# Reading a Nanobody's Interface with a Bacterial AAA Family ATPase

We start from a nanobody of 116 residues, set against a bacterial AAA family ATPase, or possibly one domain of it.

Starting nanobody: QLQLVESGGGLVQAGGSLRLSCTASGSVSRMGWFRQGPGKEREFVAYIKWIDGTTYYADSVKGRFTISRDNAKNTLYLQMNSLKSEDTAVYYCAAPAPSPLGYLVWGKGTRVTVSS

Target: MTTSKNLVVGLVGVCTSGKTTLGTRLKAQGYHVRHIAQEHSFVKDMWQRIAKPDMLIFLDVSYEVSKQRRSMDWTQADYNEQQRRLMHAREHADLHIQTDLLNAEEVEAQALAFLKKAGSETE

Predicted structure:
């Protein structure tokens, strides 16, 4: 199963969705992770054209919870625009994690369970 | 297996009140309420941290809704006052599955209809 960690894992989601934290945690577990800034891209499928991950994980969060996590200017309009830029990635994600009630450890546990299963099936 | 069972939904006139309940079959760290209105995506309503009772509310319900828990009954409540037609939705209770699983467990939902 250790060879399954050769898969390139892409992470996408709005600001405050926890991408950086999950990325750091998965890298510590030996996974190849690409943090993909799709939420800032005017190209709807940049994640696919440029990053080309083997597995895509979409980290989702509601506006209300995202606002609580962010201490700066973060409006409904900002959130909606990032979600719009993420629509293609959301539709093609291999795993969708709703993070509203989850802490970093719980998000990691869900991602690891998925990746271990996916790696097992690709070998 | 953690199970969440909601109750208390129904038909109510605008300006009225309802209390929703959700009983958990096992230990929980946090619980929350979400809702899905007709033709809308599911949206956050409120959550409570189980150990210290810290609460968080969506702006649209602040001052009208109160989330609370009864530790002895392992039950989550949502007191909904001053109900408006836009509060019409299926209300869902949710909690993280016990470690190490991490996914959200959802109740079946309870329907709230606010008539004008």
């Amino acid at each position: 199963m250790t060879t399954s960690k050769n898969l390139v894992v892409g992470l996408v989601g709005v600001c405050t969705s926890g991408k950086t934290t999950l990325g750091t945690r998965l890298k510590a577990q030996g996974y190849h992770v690409r943090h993909i800034a799709q939420e800032h891209s005017f190209v709807k499928d940049m994640w696919q054209r440029i990053a080309k991950p083997d597995m895509l994980i979409f980290l989702d969060v509601s506006y209300e919870v995202s606002k609580q996590r962010r201490s700066m200017d973060w409006t409904q309009a900002d959130y909606n625009e990032q979600q719009r830029r993420l629509m293609h990635a959301r539709e093609h994600a291999d795993l969708h994690i709703q993070t509203d009630l989850l802490n970093a450890e719980e998000v990691e546990a869900q991602a690891l369970a998925f990746l271990k299963k996916a790696g097992s099936e690709t070998e | 297996q953690l199970q969440l069972v909601e109750s208390g939904g129904g038909l109510v006139q605008a300006g009225g009140s309802l209390r929703l309940s959700c009983t958990a079959s096992g230990s929980v760290s946090r619980m929350g309420w979400f809702r899905q209105g007709p033709g809308k995506e599911r949206e956050f309503v409120a959550y409570i941290k189980w150990i210290d009772g810290t609460t968080y509310y969506a702006d649209s319900v602040k001052g009208r809704f109160t989330i609370s828990r009864d530790n002895a009954k392992n039950t989550l409540y949502l007191q909904m006052n001053s109900l408006k037609s836009e509060d019409t939705a299926v209300y869902y209770c949710a909690a993280p599955a016990p470690s190490p699983l991490g996914y959200l467990v959802w109740g079946k939902g309870t329907r709230v209809t606010v008539s004008s």

Every structure and binding outcome here is computed rather than measured. Numbering runs sequentially along each chain and follows no antibody scheme.

The binder gathers Phe34, Tyr47, Pro96 and Leu104 around Leu101, in a target loop. Its Arg30 hydrogen-bonds to that leucine's backbone and forms a salt bridge with target Glu106. On one flank, the binder's Phe44, Tyr56, Ala58 and Asp59 meet a target helix bearing Glu64, Val65, Lys67 and Gln68. On the other, its third binding loop, CDR3, lies along the target helix bearing Glu106 and Gln110.

## Trial 1

Q: With leucine in place of Ala94, at the base of CDR3, is the binder predicted to retain less affinity?

A: No, it retains about the same. Either side chain only grazes target Leu101. The binder's Phe34 and Leu104 give up packing on that leucine and meet target Gln98, perhaps an even trade. We keep the starting design.

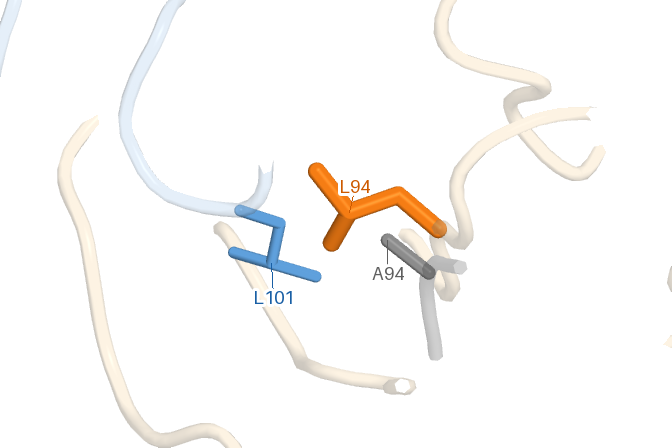
Leucine in place of Ala94 near target Leu101, with the old side chain gray, the new one orange and the target blue. Here and below, any dashes link polar atoms that lie close in one sampled model; some don't hold up in repeat predictions, and the text doesn't count them.

## Trial 2

Q: Take arginine in place of Tyr47 and methionine in place of Tyr56, flanking CDR2, plus glycine in place of Ala95 in CDR3. Is the predicted binder better, worse or equivalent?

A: Roughly equivalent. Arg47 still rests on target Leu101 and adds hydrogen bonds to the target's Gln68 and Asp100 backbone. Met56 covers target Val65 as well as Gln68, while position 95 remains marginal. Binder Phe44 gains target Asp100, but binder Pro96 loses target Leu101. Gains and losses may cancel, and none of these replacements is kept.

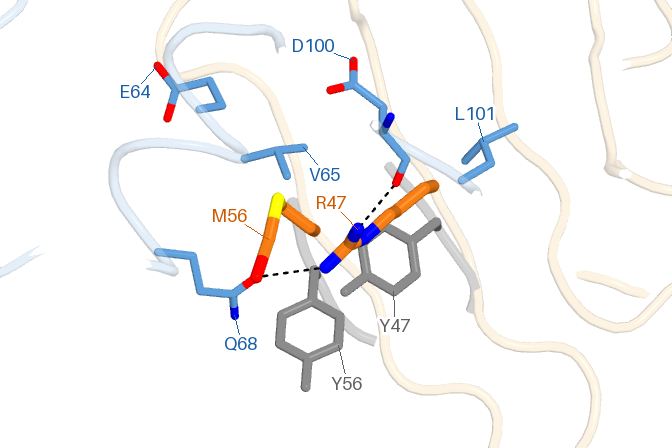
Arginine in place of Tyr47 and methionine in place of Tyr56, with target Val65, Gln68, Asp100 and Leu101.

## Trial 3

Q: What would you anticipate from alanine in place of the binder's Tyr47 and proline in place of its Ala94?

A: A decline in predicted binding. Ala47 scarcely reaches target Leu101, where tyrosine packs, and Pro94 touches it as lightly as alanine does. Binder Phe34 also loses that leucine, though Phe44 gains target Ser62. Thinner packing is a plausible cause, but proline could also disturb the backbone. The starting design stays.

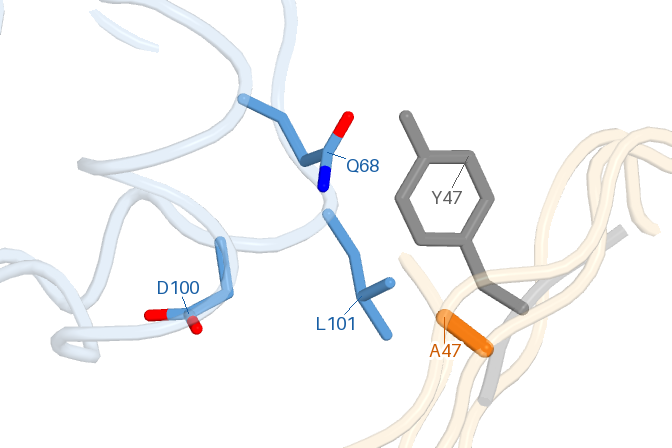
Alanine in place of Tyr47, with target Gln68, Asp100 and Leu101.

## Trial 4

Q: Sort this CDR3 pair: lysine in place of the binder's own Leu101 and leucine in place of Tyr103. Stronger, weaker or no change?

A: A stronger predicted binder. The old leucine only brushes target Ala109 and Gln110. Lys101 lies along the target's Glu105, Glu106 and Ala109, forms a salt bridge with Glu105 and hydrogen-bonds through its backbone to Gln110. Leu103, meanwhile, loses most of tyrosine's contact with target Gln110. A long, positive side chain suits this acidic helix, though the trial does not separate the two replacements. Both enter the best design so far.

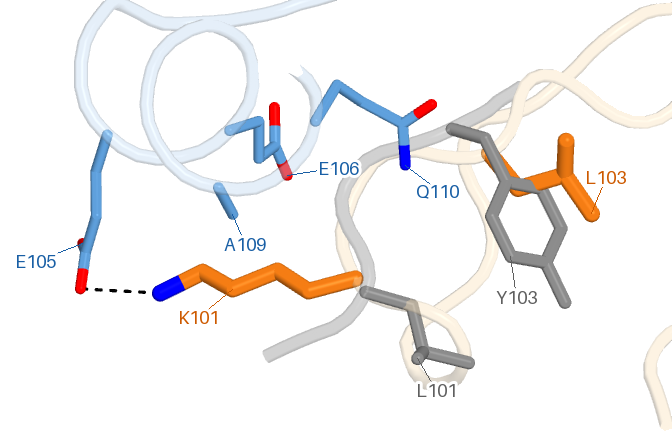
Lysine in place of binder Leu101 and leucine in place of Tyr103, with target Glu105, Glu106, Ala109 and Gln110.

## Trial 5

Q: Does the binder retain less predicted affinity with phenylalanine in place of Tyr47, serine in place of Ala94 and isoleucine in place of Gly102?

A: Yes, far less, and it cannot be placed reliably on the target. Beforehand, Tyr47 packs against target Leu101, Ala94 grazes it, and CDR3's Gly102 skims target Leu102, Glu106 and Gln110. Isoleucine might crowd that approach, but there are no trustworthy new contacts to check. All three are dropped.

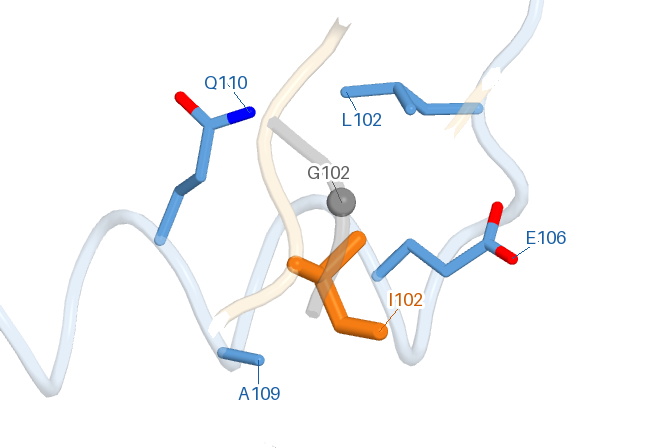
Isoleucine in place of Gly102, with target Leu102, Glu106, Ala109 and Gln110.

## Trial 6

Q: Evaluate tryptophan in place of binder Ala94: better, worse or equivalent?

A: A far worse predicted binder, with no dependable position on the target. Alanine sits just within reach of target Leu101, and leucine is tolerated here in the starting design, so there seems to be some room, but too little for a double ring. Alanine stays.

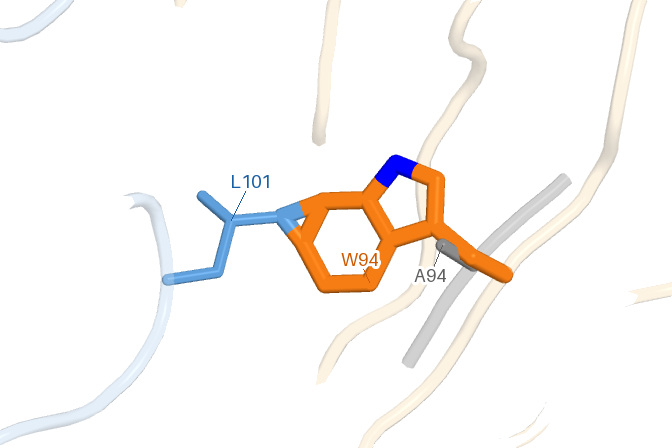
Tryptophan in place of Ala94, with target Leu101.

## Trial 7

Q: If you try valine in place of Pro96 in CDR3, what do you expect?

A: A steep decline in predicted binding. Proline rests against target Leu102, whereas the variant's placement is uncertain. Valine is also hydrophobic and similar in size, which suggests that proline's ring matters by shaping the loop. We keep proline.

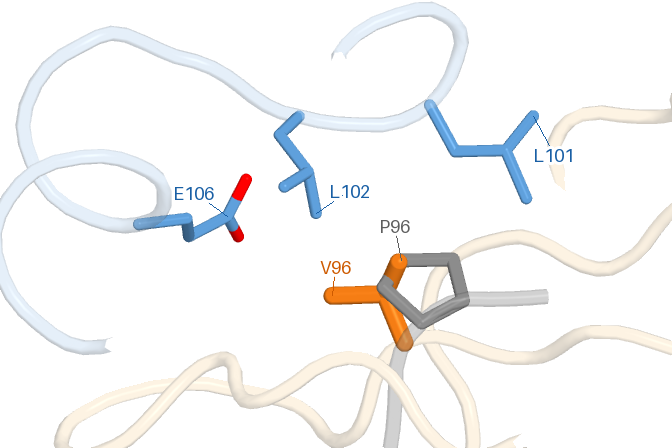
Valine in place of Pro96, with target Leu101, Leu102 and Glu106.

## Trial 8

Q: Which bin suits arginine in place of Gly32, just after CDR1, with valine in place of Ala95: stronger, weaker or no change?

A: Predicted to be much weaker. Both original residues are tiny and lightly touch target Leu101. Larger ones may take up the space that leucine needs, although no reliable complex emerges to confirm it. Neither is kept.

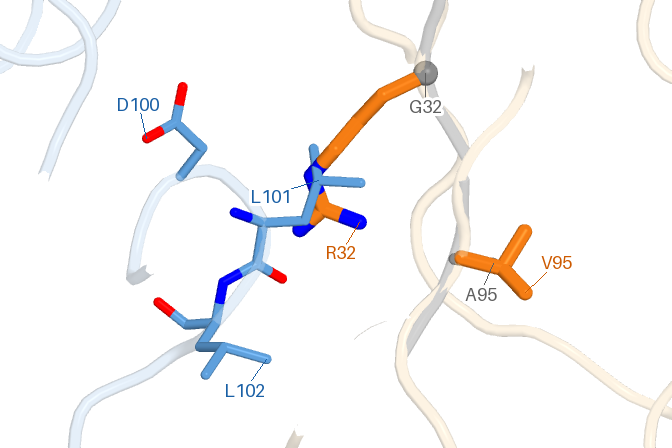
Arginine in place of Gly32 and valine in place of Ala95, overlaid on the earlier pose with target Asp100, Leu101 and Leu102.

## Trial 9

Q: Does methionine in place of binder Gly102 leave less predicted affinity than the best design so far has?

A: Yes, much less. Glycine skims target Leu102, Glu106 and Gln110, while the methionine variant finds no convincing fit. The loop may need glycine's small size or its backbone freedom, which would also fit trial 5. Glycine remains.

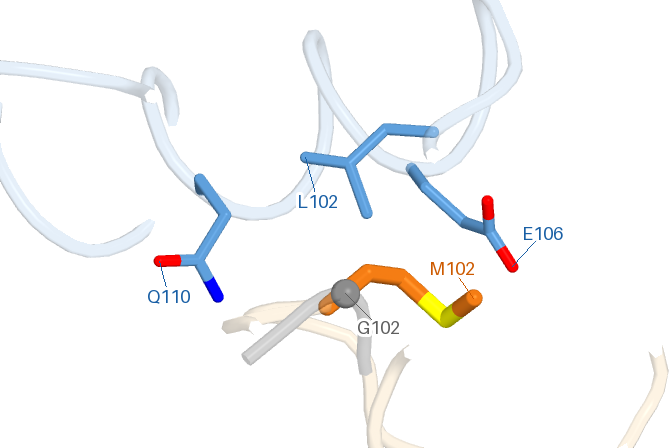
Methionine in place of Gly102, overlaid on the earlier pose with target Leu102, Glu106 and Gln110.

## Trial 10

Q: Judge three CDR3 replacements: valine in place of Pro96, valine in place of Pro100 and isoleucine in place of Lys101. Better, worse or equivalent?

A: Far worse in predicted binding, with no trustworthy arrangement. Isoleucine cannot reproduce lysine's salt bridge to target Glu105. We also remove the prolines that pack against target Leu102 and brush Gln110. Since Val96 alone is already very damaging, we cannot size the other two effects. Nothing carries forward.

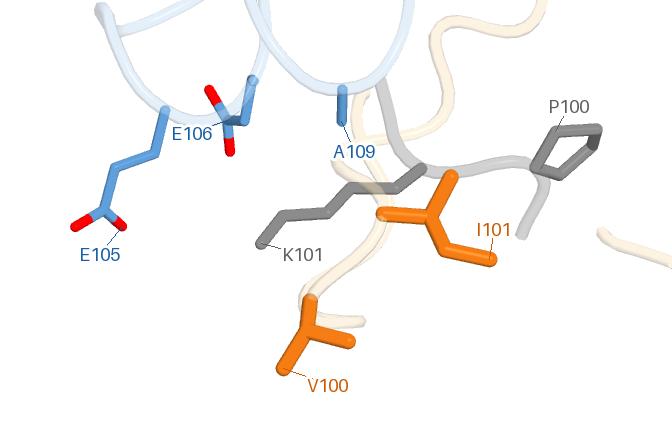
Isoleucine in place of Lys101 and valine in place of Pro100, with target Glu105, Glu106 and Ala109.

## Trial 11

Q: What do you anticipate from isoleucine in place of Arg30, in CDR1?

A: An improvement in predicted binding. Arginine's salt bridge to target Glu106 and hydrogen bond to the target Leu101 backbone give way to packing on that leucine. Hydrophobic cover may be worth more here than polar bonds that compete with water. Ile30 joins the best design so far.

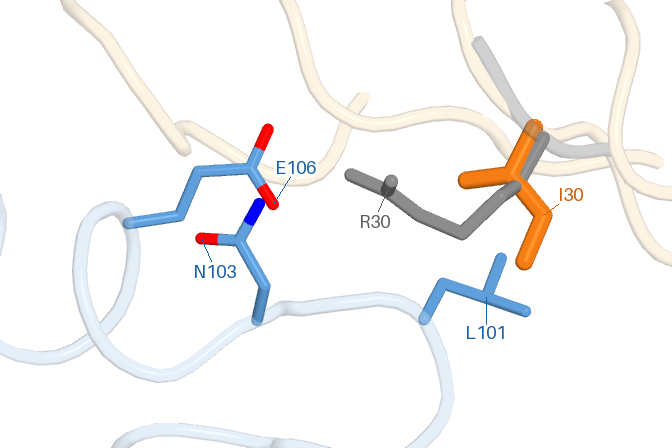
Isoleucine in place of Arg30, with target Leu101, Asn103 and Glu106.

## Trial 12

Q: Sort arginine in place of Ser29, serine in place of Ile51 and glutamate in place of Ser99, one in each CDR. Stronger, weaker or no change?

A: Predicted to be stronger. Ser29 hardly reaches target Glu106, but Arg29 forms a salt bridge with it, packs against target Asn103 and hydrogen-bonds to the target Leu101 backbone. The bonds surrendered with Arg30 thus return from next door. Positions 51 and 99 make no steady target contact before or after, so arginine is the likeliest contributor, though it is not tested alone. All three are kept.

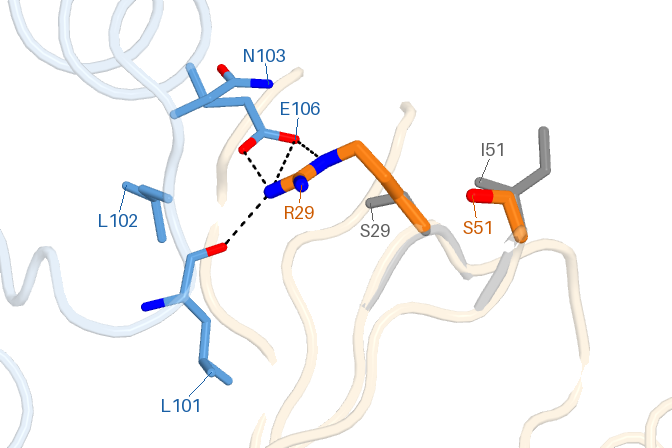
Arginine in place of Ser29 and serine in place of Ile51, with target Leu101, Leu102, Asn103 and Glu106.

## Trial 13

Q: Is predicted affinity lower when the binder has serine in place of Gly32, asparagine in place of Tyr56 and lysine in place of Pro96?

A: Yes, far lower. In the best design so far, Gly32 grazes target Leu101, Pro96 rests on target Leu102 and Glu106, and Tyr56 packs against target Glu64 and Gln68 while hydrogen-bonding to the Glu64 backbone. Losing either ring could hurt, but the variant's placement is too uncertain to say. We discard it.

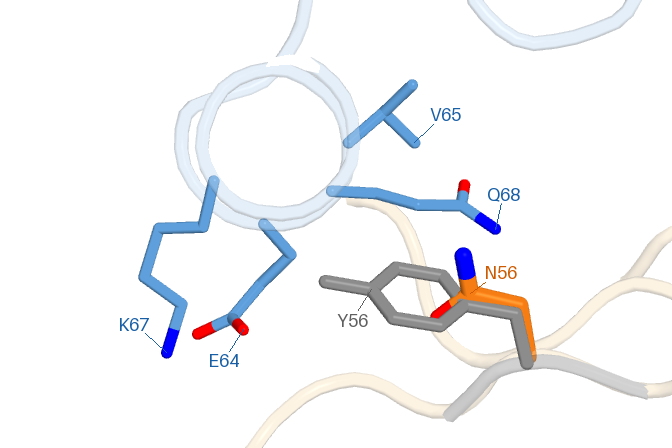
Asparagine in place of Tyr56, overlaid on the earlier pose with target Glu64, Val65, Lys67 and Gln68.

## Trial 14

Q: Evaluate glycine in place of Arg29, asparagine in place of Tyr56 and glutamate in place of Gly102. A better binder, a worse one or an equivalent?

A: A far worse one by prediction, lacking a reliable fit. Glycine cannot make arginine's salt bridge, asparagine offers target Glu64 and Gln68 less surface than tyrosine, and glutamate would bring bulk and like charge near target Glu106. Any could contribute, and none is kept.

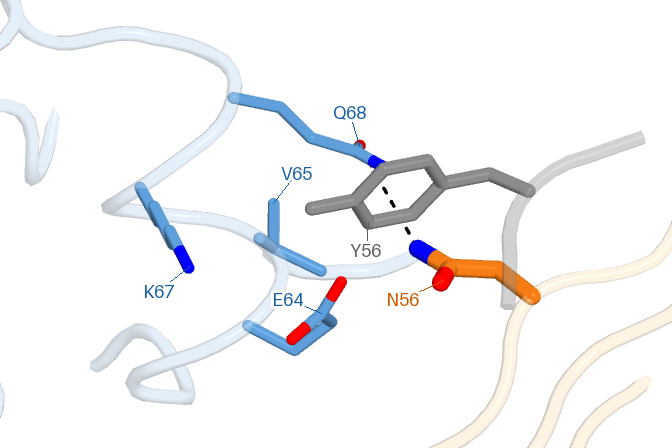
Asparagine in place of Tyr56, with target Glu64, Val65, Lys67 and Gln68.

## Trial 15

Q: What would you expect from serine in place of Arg29 and leucine in place of Ile30 in CDR1?

A: A large decline in predicted binding, and an uncertain placement. Neither position now has an arginine for target Glu106 and the Leu101 backbone, which may explain why serine is tolerated earlier, beside Arg30. Leucine might also fit target Leu101 differently from isoleucine. We keep Arg29 and Ile30.

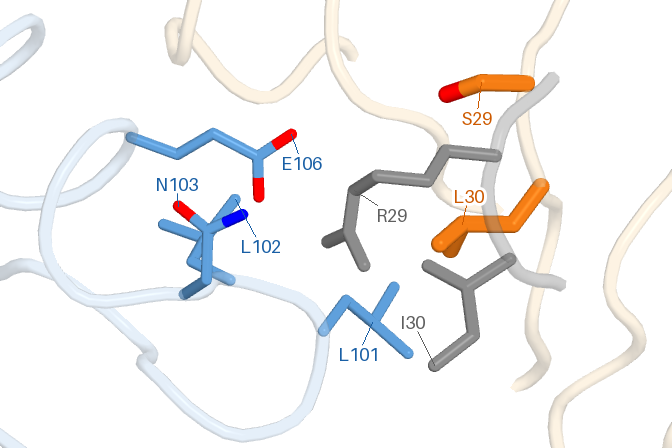
Serine in place of Arg29 and leucine in place of Ile30, with target Leu101, Leu102, Asn103 and Glu106.

## Trial 16

Q: Where does a binder with valine in place of Ile30 and lysine in place of Pro96 belong: stronger, weaker or no change?

A: Much weaker in the prediction, with no dependable contacts to read. Valine shortens the side chain covering target Leu101, and lysine removes the ring resting on target Leu102 and Glu106. Trial 7 makes the lost proline a suspect, without clearing valine. Neither replacement stays.

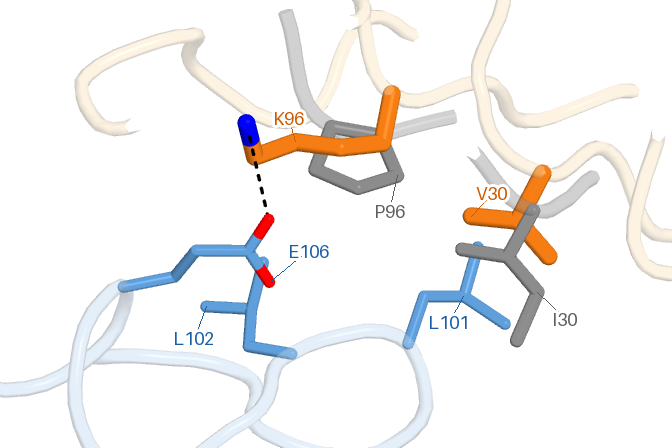
Lysine in place of Pro96 and valine in place of Ile30, with target Leu101, Leu102 and Glu106.

## What the target asks of a binder

The overall best design comes from trial 12 and carries Arg29, Ile30, Ser51, Glu99, Lys101 and Leu103. It is predicted to bind far better than the start, with a confidently modelled interface.

Final sequence: QLQLVESGGGLVQAGGSLRLSCTASGSVRIMGWFRQGPGKEREFVAYIKWSDGTTYYADSVKGRFTISRDNAKNTLYLQMNSLKSEDTAVYYCAAPAPEPKGLLVWGKGTRVTVSS

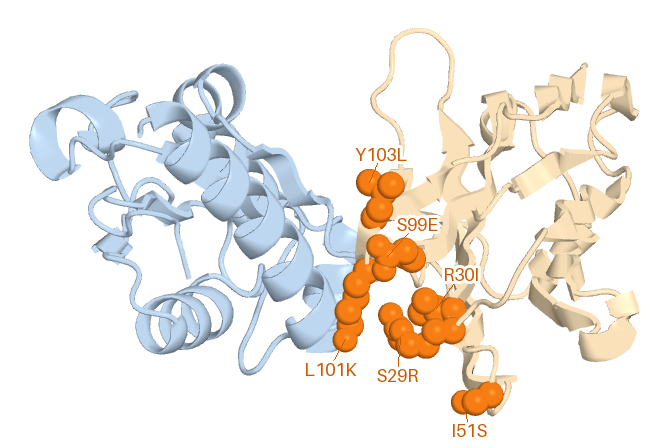
The whole final complex, with the target pale blue, the binder pale orange and side chains that differ from the start as orange spheres.

The predictions favor a hydrophobic surround for the target's Leu101 and Leu102, supplied by the binder's Ile30, Phe34, Tyr47, Pro96 and Leu104. Beside it, they favor long, positive side chains, with binder Arg29 reaching target Glu106 and binder Lys101 reaching target Glu105. On the other flank, the binder's aromatic Phe44 and Tyr56 cover the target helix from Glu64 to Gln68, while its Asp59 pairs with target Lys67. Binder positions 47 and 56 appear to accept other long side chains.

The predictions argue against replacing the binder's Pro96, enlarging Gly102 or putting tryptophan at 94. Less certainly, because these replacements come in groups, they also discourage adding bulk at 32 and 95, shortening 47 or 56 substantially, and leaving CDR1 without an arginine.